# Interface mutations in a minibinder against an Spx/MgsR family regulator

The target is a bacterial transcriptional regulator of the Spx/MgsR family, possibly a single domain of it. Its site spans helices, loops and a short stretch of strand, with a basic patch and an acidic patch.

Target sequence: MLFVHYPKCTTCKRAKKWLDEHQISYEERDIKENNPSLEELKEWYQRSGLPLKRFFNTSGMLYKEMKLKDKLPEMSEDEQLALLASDGMLVKRPIVVTEDQVLVGFKEAQWEEEL

Starting binder sequence: SLYDFSKRELKRMLAIVIRIVKGIKRLLANPRLSGRIRAIAKKELIRWKTFKQQIRNTIEDVEEAEANQ

The two are predicted to dock like this:
């Protein structure tokens, strides 16, 4: 299981603690220092079943400065995926990747159900 | 359309669908399951998991709309 996170993020710290308390083995990946590739984002998007907008870090400074709330609806999915691939700080975290699912954001009730 | 349901109704539907998905997974974990029934169950699992995610996505959209009020 791959755990993609930003170590300084409080939500990611809670998610990591949750994984450790449940004795779940995972491989860590820093979303800033080792950001997701375009090909990874395409695969994760398809596996997740989520709308692509859920992959954006909407509370982030970069998202707000670029005014993406208003711009994303006019962008194609390929343009949005390219944008997510350009800077890991635009990407919602944490992300859990397994063979059969991708979970985006930490939701304890969902993680209890799925993991 | 799932948007015709209240958030409370959607959460209740989600709980039911979660139970259905778990039941199909338990059936598929049976090593004695016939190949024909296994194939049907795998198709049903995909259908119900897809519906589960659609319900979750709809709940998230409703919550986002409420936060923007």
């Amino acid at each position: 299981m791959l755990f993609v996170h930003y170590p300084k993020c409080t939500t990611c710290k809670r998610a990591k603690k949750w994984l450790d308390e449940h004795q779940i083995s995972y491989e860590e990946r820093d979303i800033k220092e080792n950001n997701p590739s375009l090909e990874e984002l395409k695969e994760w998007y398809q596996r997740s079943g989520l709308p692509l907008k859920r992959f954006f870090n909407t509370s982030g400074m970069l998202y707000k400065e670029m005014k993406l709330k208003d711009k994303l609806p006019e962008m194609s999915e390929d343009e949005q995926l390219a944008l997510l691939a350009s800077d890991g700080m635009l990407v919602k975290r944490p992300i859990v990747v397994t063979e059969d699912q991708v979970l985006v954001g930490f939701k304890e009730a969902q993680w209890e159900e799925e993991l | 359309s799932l948007y015709d349901f209240s958030k409370r109704e959607l959460k209740r539907m989600l709980a039911i669908v979660i139970r259905i998905v778990k039941g199909i997974k338990r059936l598929l974990a049976n090593p004695r399951l016939s190949g024909r029934i296994r194939a049907i169950a795998k198709k049903e699992l995909i259908r119900w998991k897809t519906f589960k995610q659609q319900i979750r996505n709809t709940i998230e959209d409703v919550e986002e709309a409420e936060a923007n009020q």

All structures and binding outcomes here come from computation, and none has been measured.

The 69-residue binder starts out engaging mainly through its second helix. Its Lys49, Lys52 and Arg56 pair with the target's acidic Asp100 and Glu114, while its Glu60, Asp61 and Glu64 pair with the target's basic Lys53, Arg54 and Lys107. Each round mutates the best design so far, called the reference, and is compared with it.

## Round 1: T50I

T50I gives a large predicted gain and becomes the reference. Binder Thr50, on the second helix, has no steady partner, whereas isoleucine rests against target Arg47. The pose shifts: binder Leu45 and Ile46 reach target Asp100, and binder Lys42 pairs with target Glu99, while some earlier contacts lapse. A more hydrophobic side chain probably suits this surface, though its effect cannot be separated from the shift.

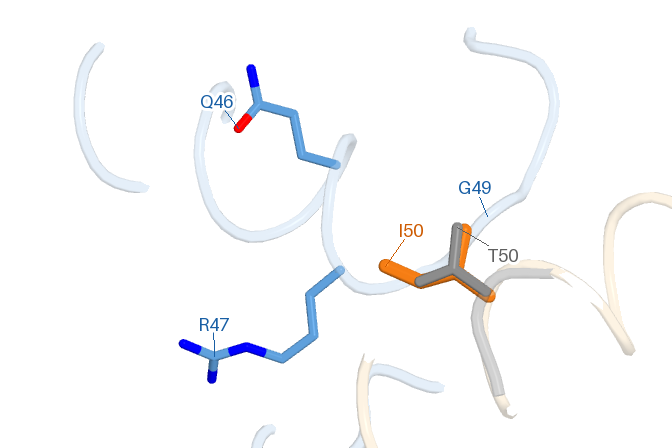
T50I near target Gln46, Arg47 and Gly49, with the old binder laid onto the new pose, the old side chain gray, the new one orange and target residues blue. Throughout, dashed lines are the polar contacts of just the one model drawn; the description keeps to bonds found in a majority of the models.

## Round 2: E60W

E60W ranks about the same, so the reference stays. Binder Glu60 gives up a salt bridge to target Arg54, and the tryptophan lies against target Arg54, Lys107 and Gln110. Binder Asn57 also loses its hydrogen bond to the backbone of target Gly49. The added packing may just offset the lost polar contacts.

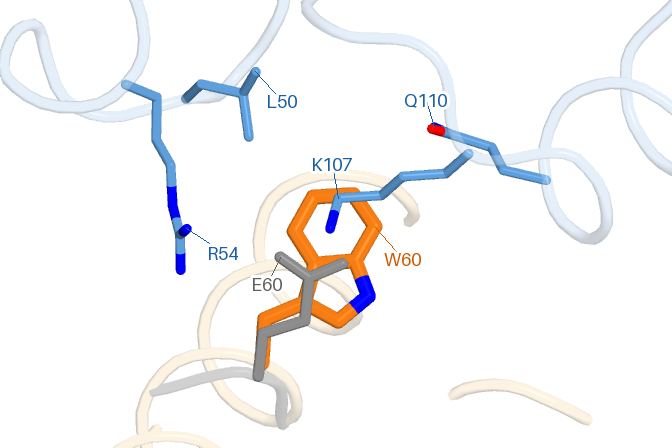
E60W with target Leu50, Arg54, Lys107 and Gln110, the old binder laid onto the new pose.

## Round 3: K49Y

K49Y is predicted to improve binding and is carried forward. Binder Lys49 forms a salt bridge with target Asp100 and a hydrogen bond with target Gln101. Tyrosine instead sits against the target's Gln101 and Glu114, hydrogen bonding to Glu114 and the Val102 backbone. Binder Ile18 and Lys52 also pick up target Glu113, so the benefit may extend beyond the ring itself.

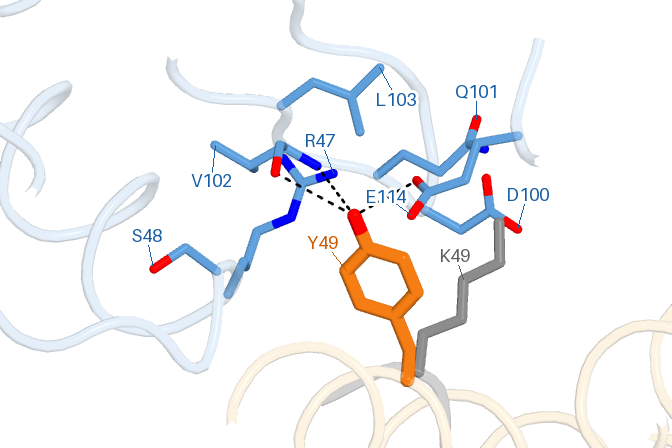
K49Y among target Asp100, Gln101, Val102 and Glu114.

## Round 4: E64Q

E64Q brings a large predicted loss and is dropped. Binder Glu64, late in the second helix, forms a salt bridge with target Arg54, while the similarly sized but neutral glutamine finds no lasting contact. The pair between binder Asp61 and target Lys53 also breaks, suggesting that the charge secures this whole end of the helix.

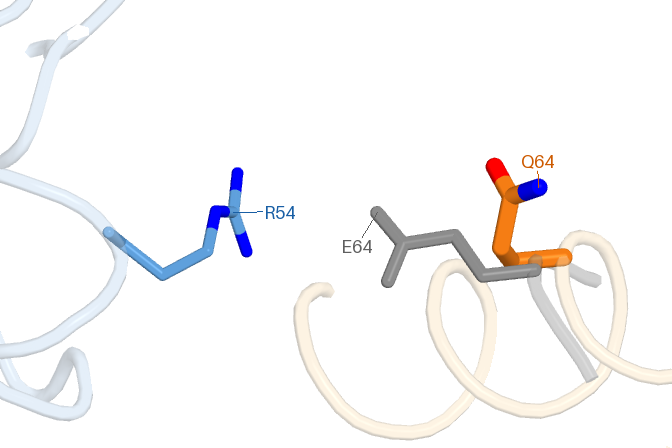
E64Q beside target Arg54.

## Round 5: K52R

With K52R the design ranks far worse, and the reference is unchanged. Binder Lys52 bridges target Glu113 and Glu114, but arginine engages only Glu114. Binder Tyr49 also loses its hydrogen bonds to the target. Since the charge is the same, the bulkier guanidinium group probably fits poorly here.

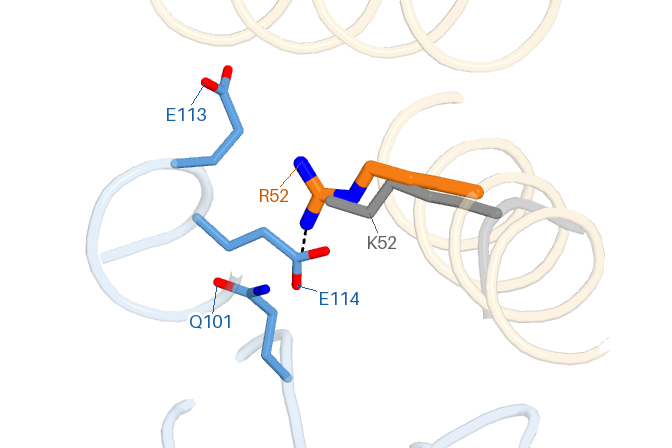
K52R with target Gln101, Glu113 and Glu114.

## Round 6: I18K/R56N

I18K/R56N is a poorer predicted binder and is not kept. On the binder's first helix, Lys18 replaces packing against target Glu113 with a salt bridge. On the second, Asn56 loses all that arginine provides: contact with target Gln110 and salt bridges to target Glu113 and Glu114. The hydrogen bonds of binder Tyr49 go too. Losing the long cation is a plausible cause, but neither mutation is tested alone.

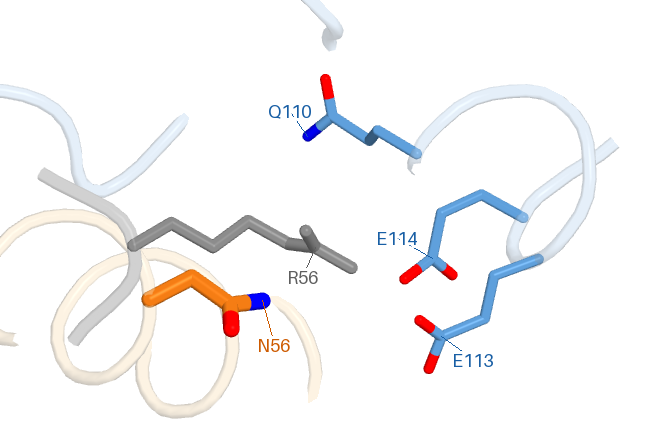
R56N with target Gln110, Glu113 and Glu114.

## Round 7: K22D/E60W

K22D/E60W is predicted to stabilize the complex, and both mutations enter the reference. Binder Trp60 trades the glutamate's salt bridges for a broad contact across target Leu50, Arg54, Lys107 and Gln110, and binder Asn57 now meets that leucine too. On the binder's first helix, Lys22 only grazes target Glu113, and Asp22 puts a like charge near it, which would normally be unfavorable. The packing looks the likelier benefit, although this round cannot separate the two.

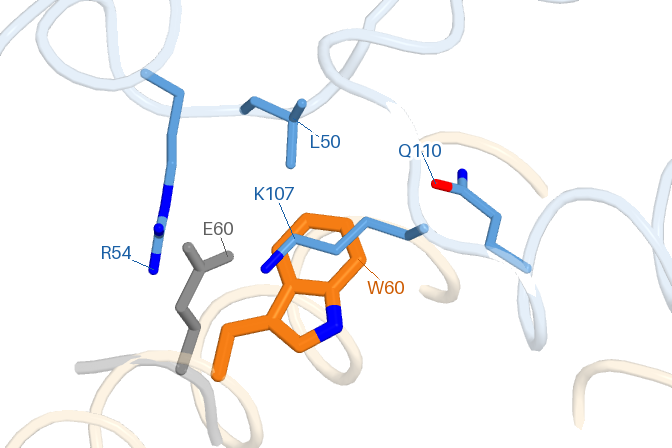
E60W with target Leu50, Arg54, Lys107 and Gln110.

## Round 8: D61N

D61N leaves predicted binding about level and is not adopted. Binder Asp61 has salt bridges to target Lys53 and Arg54, while asparagine makes a hydrogen bond to Arg54. A neutral polar contact appears sufficient at this position.

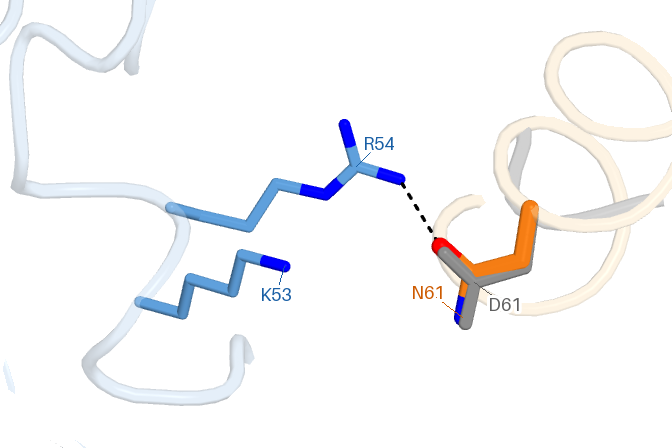
D61N beside target Lys53 and Arg54.

## Round 9: W60E

The reversion W60E is predicted to impair binding, so binder Trp60 stays. Glutamate restores salt bridges to target Arg54 and Lys107 but lacks the contacts with target Leu50 and Gln110, and binder Asn57 also leaves the leucine. This isolates a benefit from tryptophan. Given the neutral result in round 2, that benefit seems to depend on the surrounding sequence.

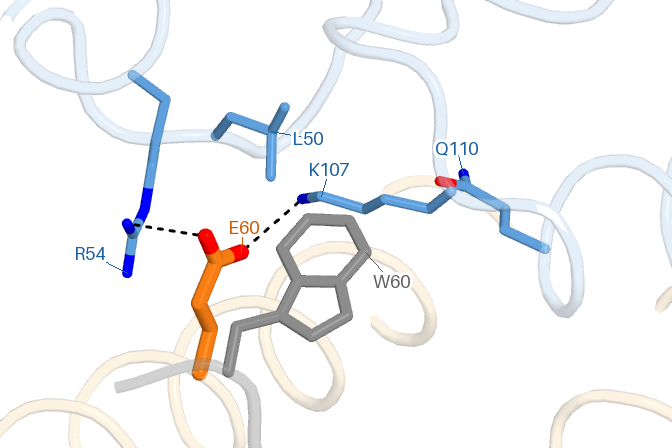
W60E with target Leu50, Arg54, Lys107 and Gln110.

## Round 10: K52R/N57W

K52R/N57W ranks far worse and is discarded. Binder Arg52 again misses target Glu113, and binder Tyr49 lets go of target Glu114. Binder Trp57 lies against target Leu50, Arg54 and Lys107, but lacks the asparagine's hydrogen bond to Arg54 and its contact with target Pro51. K52R alone gives a large predicted loss in round 5, so the tryptophan's share is unclear.

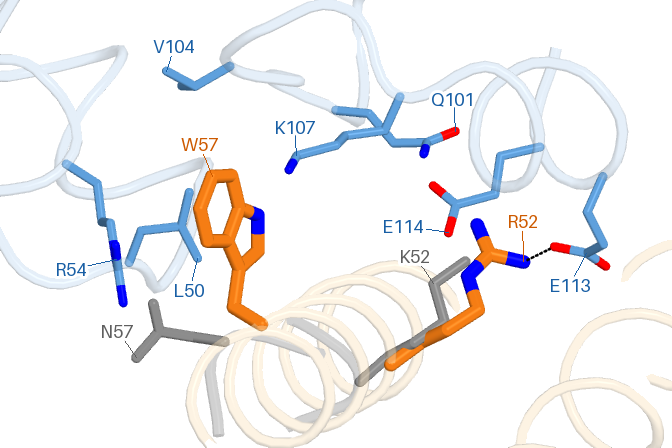
K52R/N57W with target Leu50, Arg54, Lys107, Glu113 and Glu114.

## Round 11: I18A/E64P

I18A/E64P is a far poorer predicted binder, and the reference holds. In the reference, binder Ile18 touches target Glu113 and binder Glu64 pairs with target Arg54. The variant cannot be placed reliably on the target, so its contacts are unknown. Proline removes the charge and tends to disrupt helices, while alanine offers less packing surface, and either could contribute.

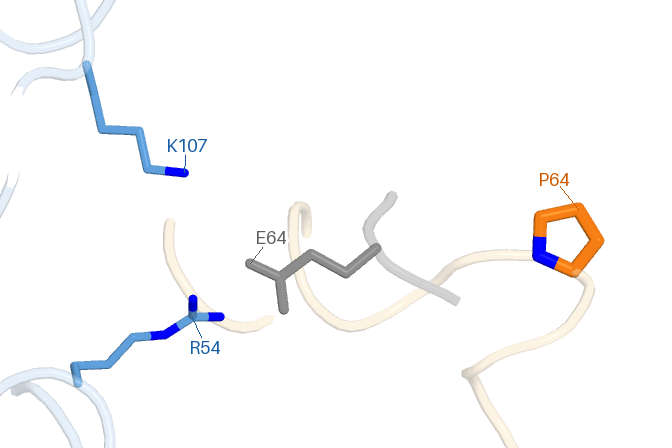
E64P near target Arg54 and Lys107, with the variant laid onto the earlier design's pose.

## Round 12: Y49L

Y49L makes little predicted difference, and binder Tyr49 is retained. Leucine nestles against target Asp100 and Gln101 without the tyrosine's hydrogen bond to target Glu114. Binder Lys52 loses its bridge to target Glu113, while binder Ile46 and Gln54 gain packing contacts. Packing may therefore be enough at position 49, and the loss of these polar contacts probably does not fully explain the K52R result.

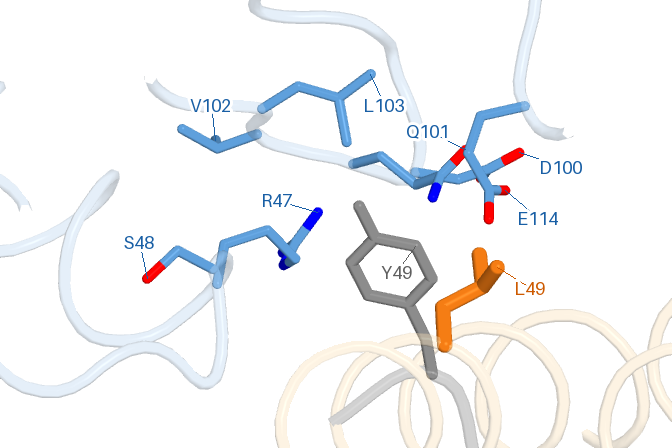
Y49L among target Asp100, Gln101, Val102 and Glu114.

## Round 13: E64R

E64R is predicted to destabilize the complex strongly and is rejected. The binder's salt bridge to target Arg54 gives way to neighboring positive charges, and binder Asp61 separates from target Lys53. Together with E64Q, this points to a need for negative charge here.

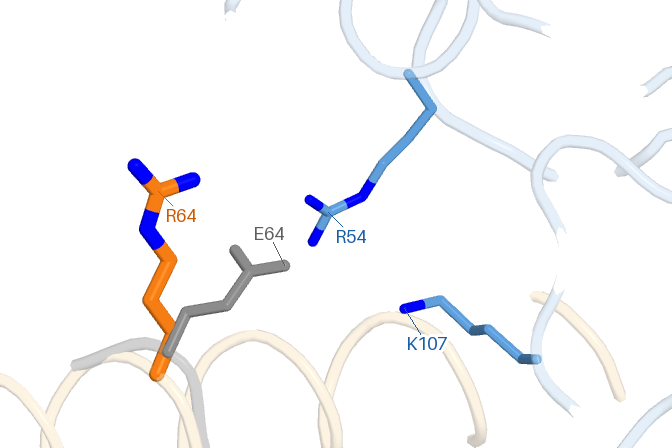
E64R near target Arg54 and Lys107.

## Round 14: N57Q

A large predicted loss follows N57Q, which is left behind. Binder Asn57 fits against target Leu50 and Pro51 and hydrogen bonds to target Arg54. Glutamine keeps that bond but moves its packing from the leucine to the arginine. Binder Trp60 loses target Arg54, and binder Asp61 loses target Lys53, so the extra methylene may disturb a closely fitted cluster.

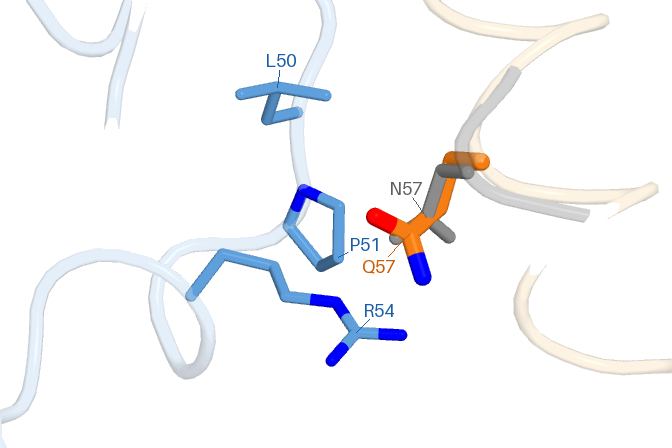
N57Q with target Leu50, Pro51 and Arg54.

## Round 15: Q54F

Q54F ranks worse, leaving the reference in place. Either side chain at binder position 54 only brushes target Gly49, so the ring adds no real packing. Elsewhere, binder Tyr49 loses target Gln101 and binder Ile50 loses target Gly49. The cost may be indirect, as the local contacts do not explain it.

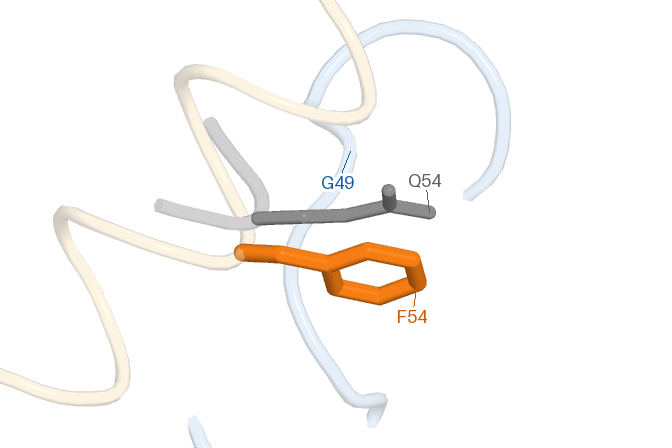
Q54F near target Gly49.

## Round 16: A65E

Predicted binding is essentially unchanged by A65E, which is not carried forward. Neither alanine nor glutamate at binder position 65 makes steady contact with the target. Extra negative charge at this end of the helix seems to offer little without a partner.

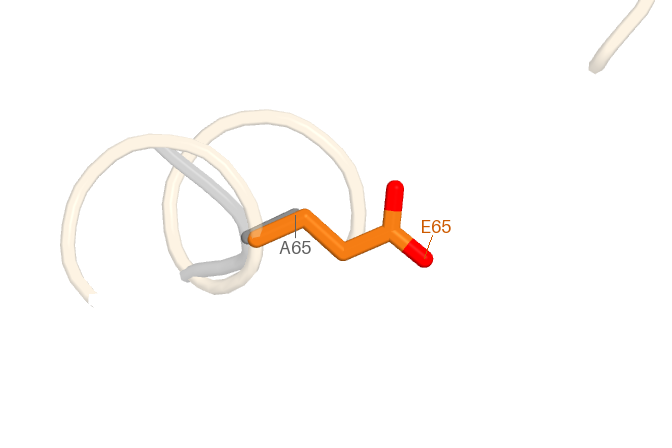
A65E, with no target residue close enough to be drawn.

## Round 17: D22R/W60E

D22R/W60E gives a predicted loss and is set aside. Binder Arg22 removes the like-charge pairing with target Glu113 but hardly reaches that residue. Binder Glu60 regains its salt bridges while giving up target Leu50 and Gln110. The result resembles W60E alone, suggesting that arginine does not make up for the missing ring.

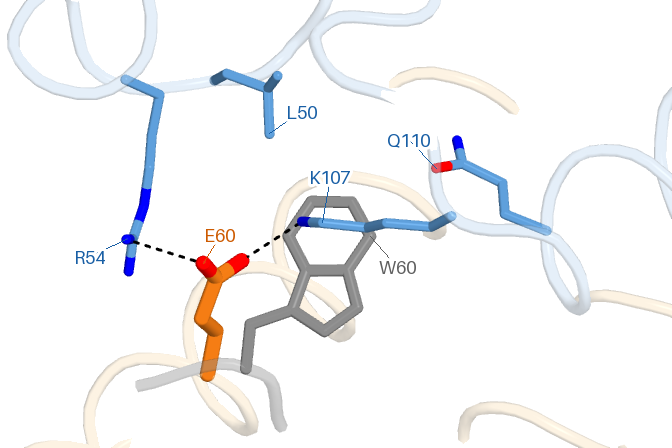
W60E with target Leu50, Arg54, Lys107 and Gln110.

## The final design

The best design is the reference from round 7, carrying K22D/K49Y/T50I/E60W. It ranks far better than the start, and its interface is predicted with confidence.

Final binder sequence: SLYDFSKRELKRMLAIVIRIVDGIKRLLANPRLSGRIRAIAKKELIRWYIFKQQIRNTIWDVEEAEANQ

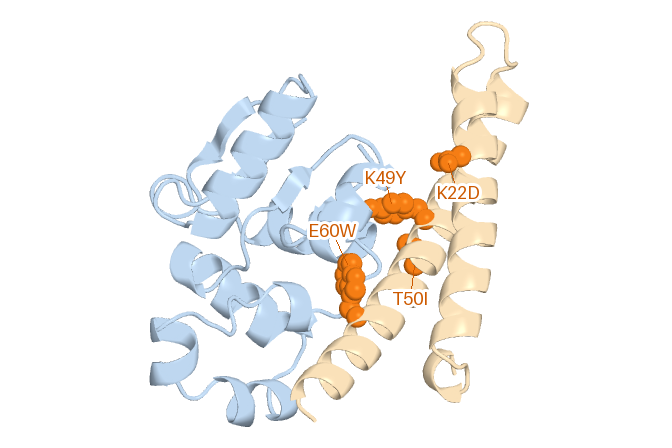
The whole final complex, with the target pale blue, the binder pale orange and the side chains that differ from the start as orange spheres.

## What this target wants from a binder

The predictions favor a helix that matches both charged patches and packs against the surface around them. Facing target Glu113 and Glu114, they favor binder Lys52 and probably Arg56, although the latter is changed only in a double mutation. Facing target Arg54, they favor an acid at binder position 64 and the compact, hydrogen-bonding Asn57.

For packing, the predictions favor binder Ile50 near target Gly49, and tyrosine or leucine at binder position 49 against target Gln101. In the final sequence context they also favor binder Trp60 across target Leu50, Arg54, Lys107 and Gln110. Binder position 61 accepts aspartate or asparagine and position 65 accepts alanine or glutamate, while Asp22 has no demonstrated benefit of its own.

The binder changes to avoid, on these predictions, are a neutral or positive residue at position 64, phenylalanine at 54, and the seemingly conservative K52R and N57Q, where side-chain shape appears to matter even when the chemistry is preserved.